Side-chain changes in a minibinder for a CMP/dCMP-type deaminase

The starting design was a helical minibinder of 80 residues, modelled with its third and fourth helices against a CMP/dCMP-type deaminase domain-containing protein. All structures and binding effects described here were computed rather than measured, and may be mistaken.

Target sequence: MSLTSDQKLALIAAAEEGVRHAYTEHQSPDDFRIGAAVLTEKGHIFSSGQYRSDSGSLTLHAEQCALAHASAHGEYGIVALAVTWNEKAASKSEGESIYPCHMCKQLLWESHLHSGLDMEILIVEKGEVLEQIHLQKLVGDYTWPK

Starting binder: GIDFSKLPPEVRKYLSPEIRALLEQAAREALEEYRRGSENGLQVLLFVKARRFLKANSDLSESEIRRLSIRFANLAAEQQ

This is the structural model for those sequences.
């Protein structure tokens, strides 16, 4: 399944809204912010920013929060995910990646296994799609825990 | 009707009578398309119609249009 142009535009705008809502460690303009949005098979979009912790391991990633937002509304079938960040702080945060981390990929993969949907991942910067790739290709030949 | 006063301050500043009329027309057209059956949810339809009308009929930047359109779509969908 592929996204329409209209769905892409809406999903990107929603991910950008997620950036605006990100909870950061210092609440300052210089903080790195990530936002994400998911499009469900029912045609609904749920977005969130990250919830950053002083302890990196406790940080809730934007992708995780967007999935949780959808599930809070009873929606689990994800057809697409968009991720984006604020221009000002890009590459500034230690350990922060523009791609889904291993834990986020695990959750996305489990969503795929339960729904049967091979979701599209959109990596977005400044409103432009840097990469659009299906989840299965993103994880490649890596063998996931069963 | 749409209660524009519930939009965040950062986008309410764009809400001239002309912009409000465009968004109200966008809502009517999105709802009509939604009722006829669409693969898109109402939020997506609201966003797309709002973006198209604002792009064609305002001097707002693309960034301002995206921000206003997504906030409008969220609000209008919630009020249905």
């Amino acid at each position: 399944m592929s996204l329409t142009s209209d769905q892409k535009l809406a999903l990107i705008a929603a991910a950008e809204e997620g950036v605006r809502h990100a909870y950061t460690e210092h609440q300052s303009p210089d903080d790195f912010r990530i936002g994400a949005a998911v499009l469900t098979e029912k045609g609904h979009i749920f977005s969130s920013g990250q919830y950053r912790s002083d302890s990196g391991s406790l940080t809730l990633h934007a992708e995780q929060c967007a999935l949780a937002h959808a599930s809070a509304h009873g929606e689990y079938g994800i057809v697409a995910l968009a991720v984006t960040w604020n221009e000002k702080a890009a590459s500034k945060s230690e350990g922060e990646s523009i791609y889904p981390c291993h834990m986020c990929k695990q959750l996305l993969w489990e969503s795929h296994l339960h729904s049967g949907l091979d979701m599209e991942i959109l990596i977005v910067e400044k409103g432009e799609v840097l990469e659009q790739i299906h989840l299965q290709k993103l994880v490649g030949d890596y063998t996931w825990p069963k | 009707g749409i209660d524009f006063s519930k939009l965040p301050p950062e986008v309410r500043k764009y809400l001239s009578p002309e912009i409000r009329a465009l968004l109200e027309q966008a809502a009517r057209e999105a709802l009509e398309e939604y009722r006829r059956g669409s693969e898109n949810g109402l939020q997506v339809l609201l966003f797309v119609k709002a973006r198209r009308f604002l792009k064609a009929n305002s001097d707002l930047s693309e960034s301002e249009i995206r921000r206003l359109s997504i906030r409008f779509a969220n609000l209008a969908a919630e009020q249905q």

Most of the interface lay along a helix near the target's N-terminus. From binder helix 3, F47 rested on the target's L9, A10 and A13, V44 touched A10 and I45, and V48 and R52 met D6. From helix 4, I70 covered the target's A13 and A14, while R66 and R71 formed salt bridges with its E16 and E17. Binder residues G41 and Q43 hydrogen-bonded to the backbone of a target strand, at G43 and I45 respectively. Each variant was made from the best design so far, called the baseline, and compared with it.

The mutation I2V was predicted to be neutral, and the baseline stayed as it was. Position 2 lay in a loop at the binder's N-terminus, where neither isoleucine nor the smaller valine kept up any contact with the target.

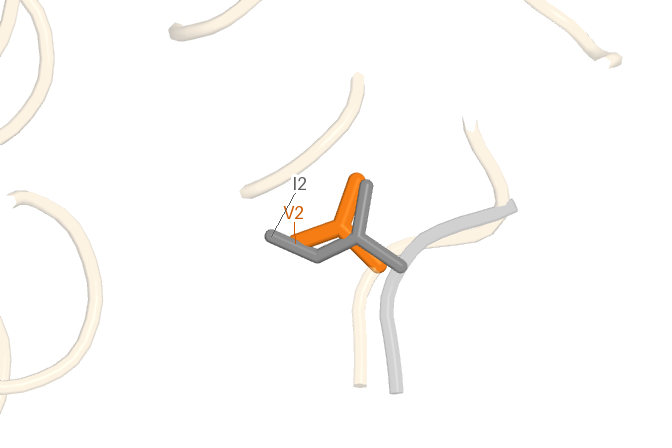
Close-up of I2V with the old side chain in gray and the new one in orange; target residues, blue in close-ups, are too distant to appear here. Dashes in these pictures mark polar contacts in a single prediction; the description keeps to bonds found in a majority of the models.

A variant combining F47Y and V48L in helix 3 with R67K in helix 4 was predicted to destabilize the complex severely. The original residues had touched the target's L9/A10/A13 patch, D6 and R20, respectively. The variant could not be placed reliably on the target, so its contacts were unknown, and this result alone could not single out a mutation.

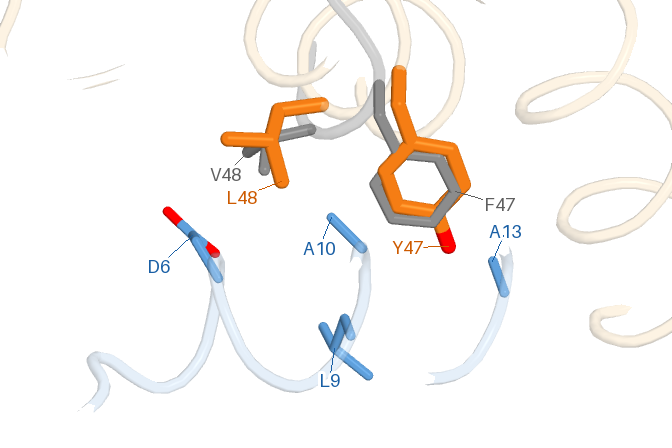
F47Y and V48L, shown with target residues D6, L9, A10 and A13.

E39P, in the loop before helix 3, underperformed in silico. The glutamate had only grazed the target's T4, and the proline did no more at Q7. Nearby, however, binder N40 lost its hydrogen bond to target Q7, and binder V44 lost contact with target I45. Proline restricts the backbone, so it may have bent the loop away from a shape that suited its neighbors.

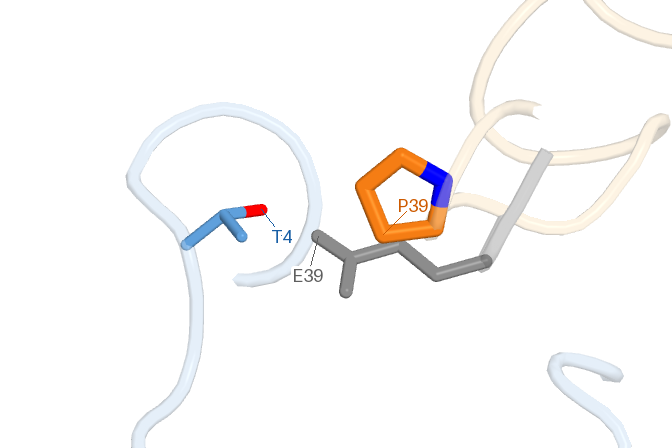
E39P beside the target's T4.

On its own, F47Y was predicted to diminish binding sharply. Phenylalanine had lain on the nonpolar side chains of the target's L9, A10 and A13, whereas tyrosine gave no dependable model of the complex. The only addition was a hydroxyl, which probably found neither room nor a hydrogen-bond partner there. This mutation was enough to account for the earlier triple variant's result, though that did not clear its companions.

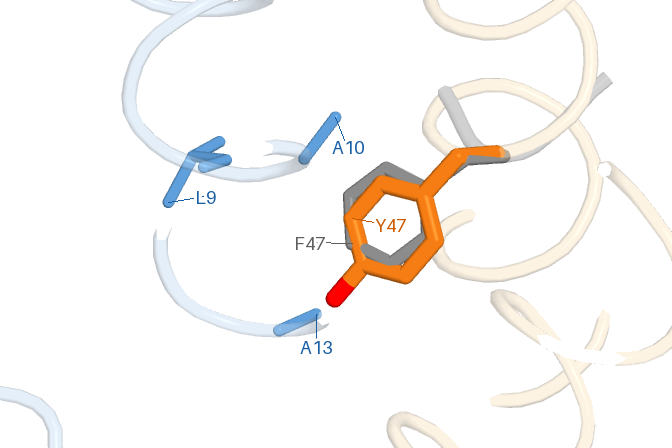
F47Y with L9, A10 and A13 of the target.

With V48R in helix 3, the prediction was strongly deleterious. Valine had sat against the target's D6, and an arginine might seem a natural partner for that aspartate, yet no trustworthy binding arrangement emerged. One plausible reading is that the space was too tight for a long side chain, whatever its charge.

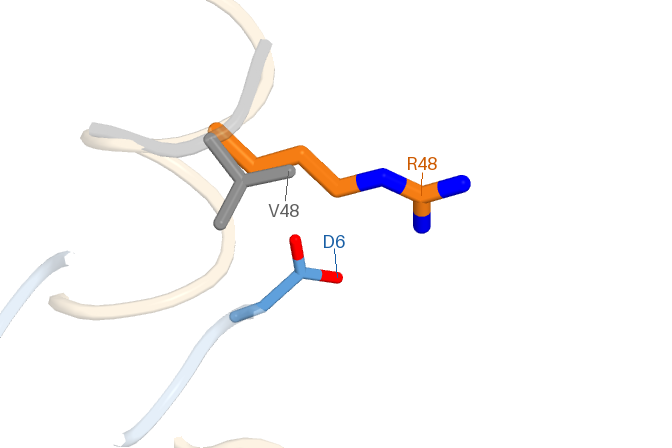
V48R next to target residue D6.

G41S, in the loop before helix 3, was predicted to boost binding greatly and became the new baseline. Glycine had made a backbone-to-backbone hydrogen bond with the target's G43. Serine also bonded to that backbone and nestled against the residue as well, while binder Q43 gained packing with target I45. Binder N40 lost its bond to target Q7, and binder V44 left target A10 and I45. A closer fit along the strand, perhaps aided by a less flexible loop, apparently outweighed those losses.

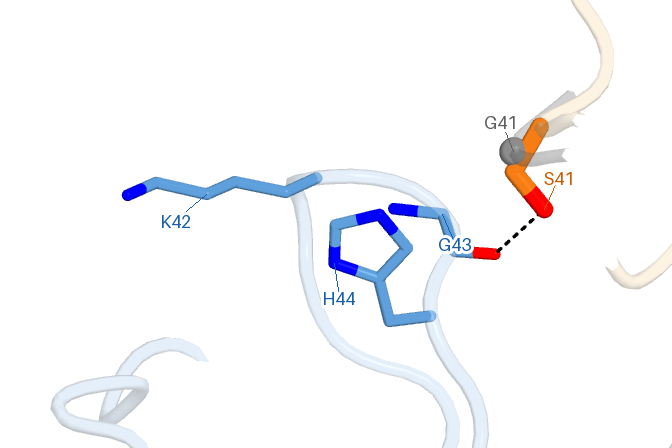
G41S with the target's K42, G43 and H44.

Q43L in helix 3 underperformed by a wide margin in silico. Glutamine had both leaned on the target's I45 and hydrogen-bonded to its backbone, and with leucine the binder's position became uncertain. Exposed backbone on a strand needs polar partners, so the likely cost was the loss of the side-chain amide.

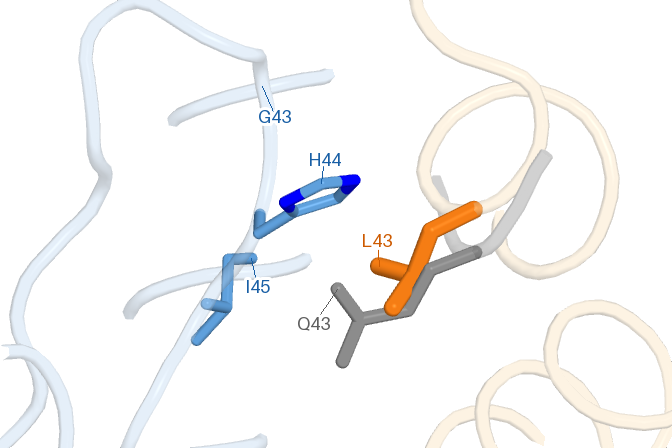
Q43L alongside target residues G43, H44 and I45.

Together, Q43M, V48A and S63A were predicted to destabilize the complex. Methionine kept the contact with target I45 but not the hydrogen bond, A48 still touched target D6, and position 63 in helix 4 lost a faint contact with target R20. The binder's R51 gained contact with target L9, and its R52 paired with D6 as in the starting design. The missing hydrogen bond was a reasonable suspect, although this variant did not isolate it.

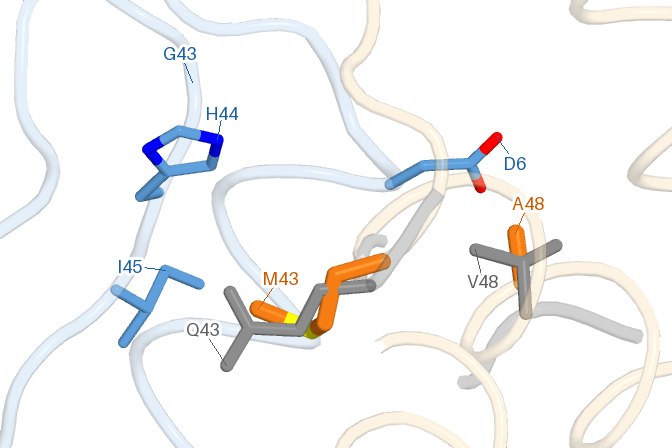
Q43M and V48A, with D6, G43, H44 and I45 of the target.

The F47L variant was predicted to be highly deleterious. Where phenylalanine had covered the target's L9, A10 and A13, leucine left the binder without a well-defined place. Leucine is hydrophobic too, which suggested that this patch also called for the breadth and flatness of a ring.

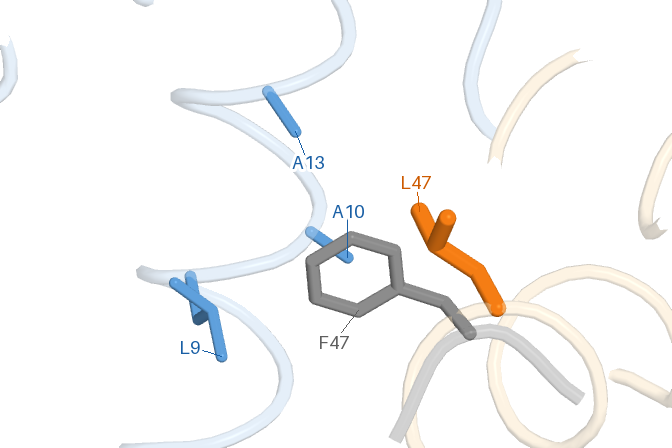
F47L and the target's L9, A10 and A13.

A large drop in binding was predicted for Q43V. Valine touched the target's H44 and I45, but could not replace glutamine's hydrogen bond to the I45 backbone. New hydrogen bonds appeared elsewhere, from binder N40 to target T4 and D6 and from binder S63 to target R20, without making up the difference. Where a hydrogen bond sat seemed to matter more than how many there were.

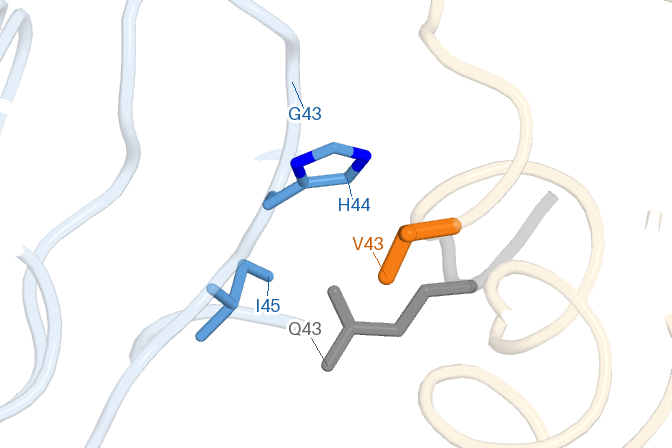
Q43V by the target's G43, H44 and I45.

F47V was predicted to destabilize the complex greatly. No reliable bound structure was obtained, so nothing could be said of valine's contacts. Short and branched near the backbone, it was presumably unable to span the target's L9, A10 and A13 as the phenyl ring had.

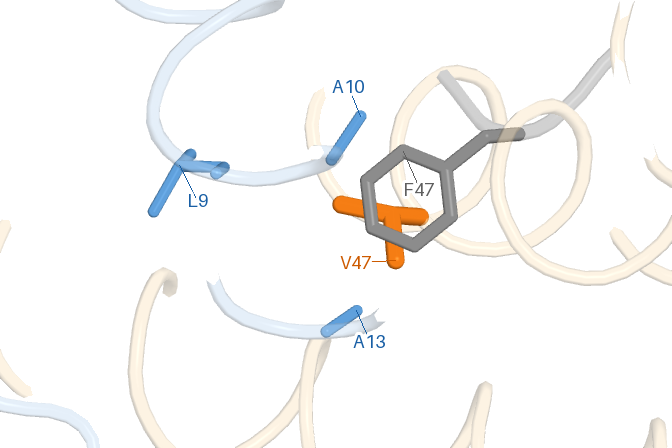
F47V, drawn with target residues L9, A10 and A13.

The combination of F47L, V48M and R71E heavily underperformed the baseline in silico. It altered the residues facing the target's nonpolar patch, D6 and E17, and left the binding geometry unresolved. R71E replaced a salt-bridge partner of E17 with a like charge, which could have been unfavorable. However, F47L alone had already produced a large loss, so the other two mutations could not be judged.

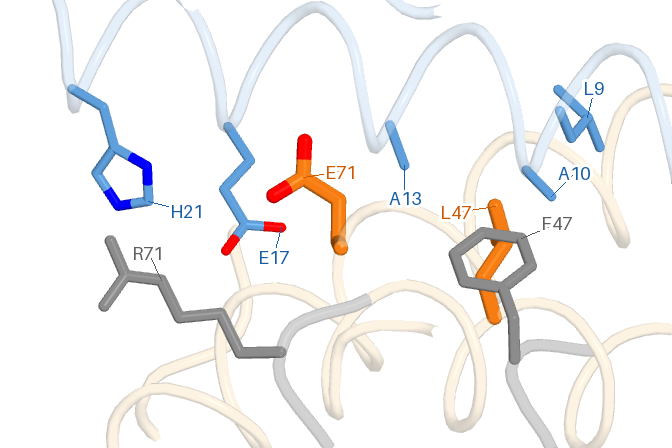
F47L and R71E with the target's L9, A10, A13, E17 and H21.

V48A alone was predicted to stabilize the complex, and it joined G41S in the baseline. Alanine kept valine's contact with target D6. Around it, binder E39 settled against target T4, binder N40 hydrogen-bonded to the same threonine, and binder R51 reached target L9. A smaller side chain may have let helix 3 sit closer, which would fit the arginine result, and alanine also favors helices more than valine does. In hindsight, the loss in the earlier variant containing V48A probably came from Q43M, S63A or both.

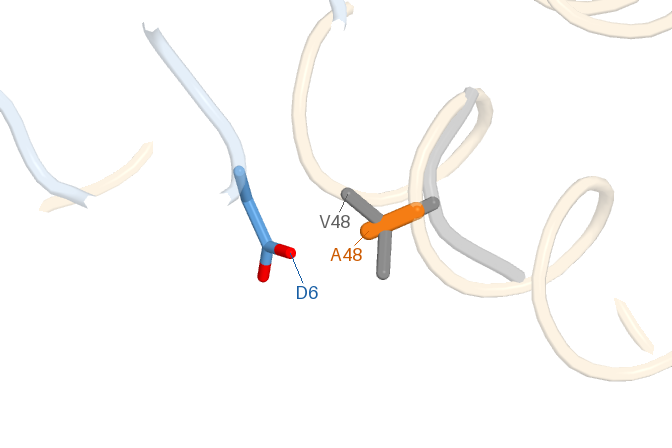
V48A beside D6 of the target.

In the loop before helix 3, N40Y was predicted to diminish binding severely. Asparagine had been hydrogen-bonded to the target's T4, and the tyrosine variant could not be positioned with any certainty. Earlier baselines had managed without that bond, so the ring's bulk or a change in loop shape seemed a likelier cause.

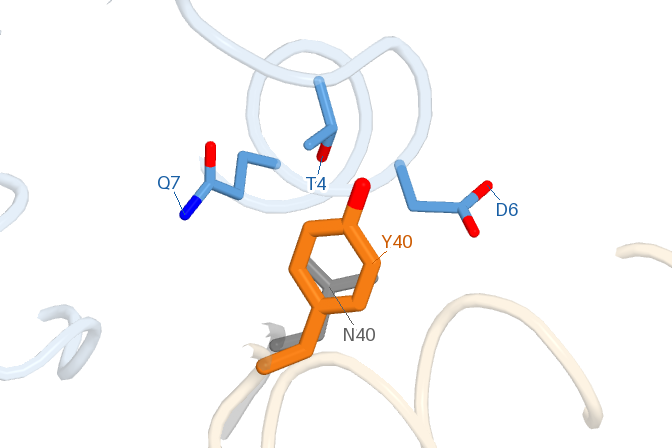
N40Y laid onto the earlier design's pose, with target residues T4, D6 and Q7.

V44I in helix 3 performed about as well as the baseline in silico and was not kept. Valine had by then been touching the target's D6 and Q7, whereas isoleucine touched Q7 and I45. The binder's E39 and N40 also lost their contacts with target T4. The extra carbon appeared to rearrange the contacts without a net benefit.

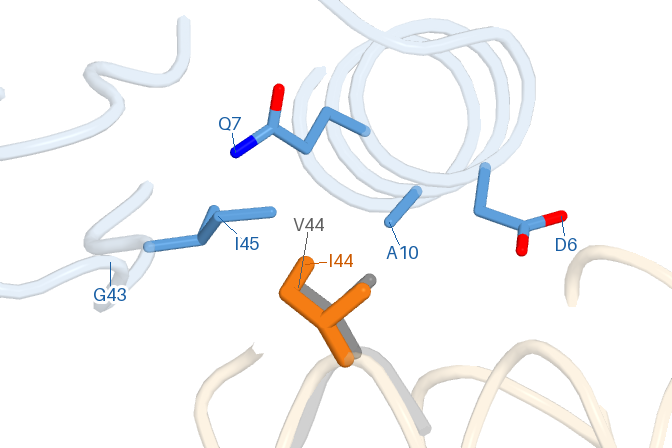
V44I among the target's D6, Q7, A10, G43 and I45.

A variant carrying A21E, R51Y and R71N was predicted to be beneficial, and all three mutations entered the baseline. Position 21 in helix 2 had no lasting target contact before or after. In helix 3, tyrosine took over arginine's contact with target L9, and in helix 4, asparagine made a hydrogen bond to target E17 in place of arginine's packing and salt bridge. An aromatic ring may suit leucine better than a charged chain does, and a short amide gives up less freedom on binding, but none of these mutations was tested alone.

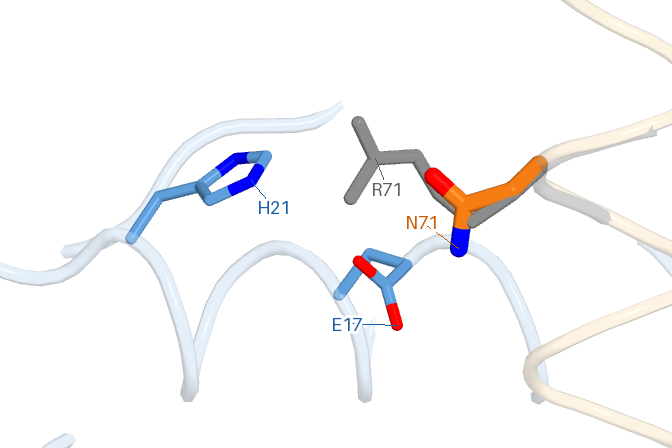
R71N with target residues E17 and H21.

The prediction for R67Y in helix 4 was neutral, so arginine stayed. That arginine had formed a salt bridge with the target's E17 while lying against the similarly charged R20. Tyrosine kept the R20 contact, and binder R66 gained one with target A13. Removing an attraction and a repulsion together may have left the balance unchanged.

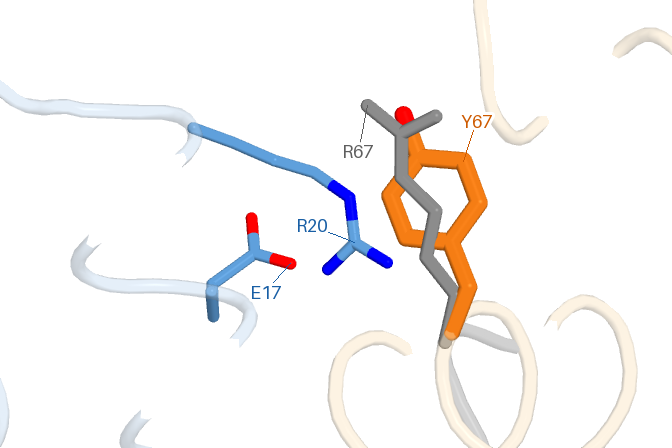
R67Y near the target's E17 and R20.

Y51F in helix 3 was predicted to leave binding essentially unchanged and was not carried forward. Both rings rested on the target's L9, suggesting that the tyrosine hydroxyl mattered little here, in contrast to position 47.

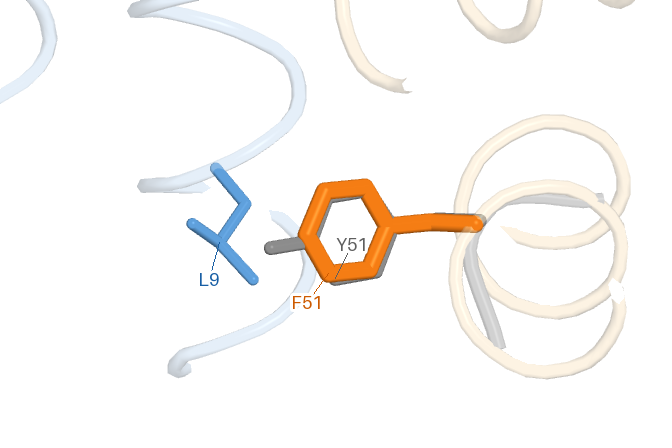
Y51F with L9 of the target.

The best design overall carried A21E, G41S, V48A, R51Y and R71N. It far outperformed the starting design in silico, and its interface was modelled with confidence.

Final binder: GIDFSKLPPEVRKYLSPEIRELLEQAAREALEEYRRGSENSLQVLLFAKAYRFLKANSDLSESEIRRLSINFANLAAEQQ

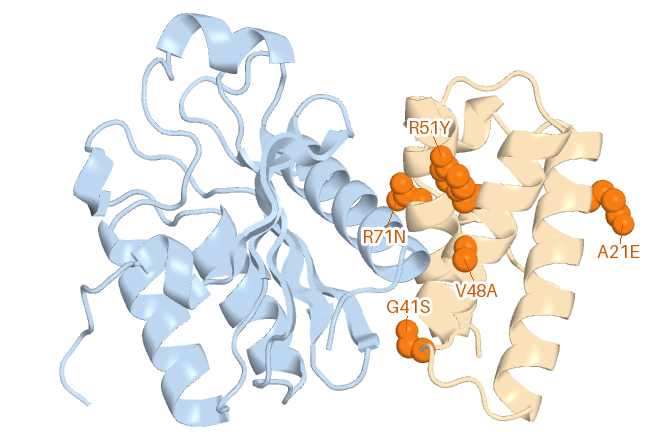
The whole final complex, with the target in pale blue, the binder in pale orange and the side chains that differ from the start as orange spheres.

Against this target, the predictions favored a binder that combined a close nonpolar fit on the helix with hydrogen bonds to the strand. On the helix, that meant phenylalanine at binder position 47 over the target's L9, A10 and A13, where tyrosine, leucine and valine were all strongly disfavored. On the strand, it meant serine at 41 and glutamine at 43, bonding to the backbone of target G43 and I45. Binder position 48, against target D6, did best with a small alanine.

There was more latitude elsewhere on the binder: valine or isoleucine at 44, tyrosine or phenylalanine at 51, and arginine or tyrosine at 67. The best design met the target's acidic D6, E16 and E17 with R52, R66, R67 and N71, and covered target A13 and A14 with I70, although positions 52, 66 and 70 were never varied. The predictions argued against replacing the binder's F47, trading the amide at 43 for a hydrophobic side chain, putting arginine at 48, or introducing proline at 39 or tyrosine at 40 in the loop before helix 3.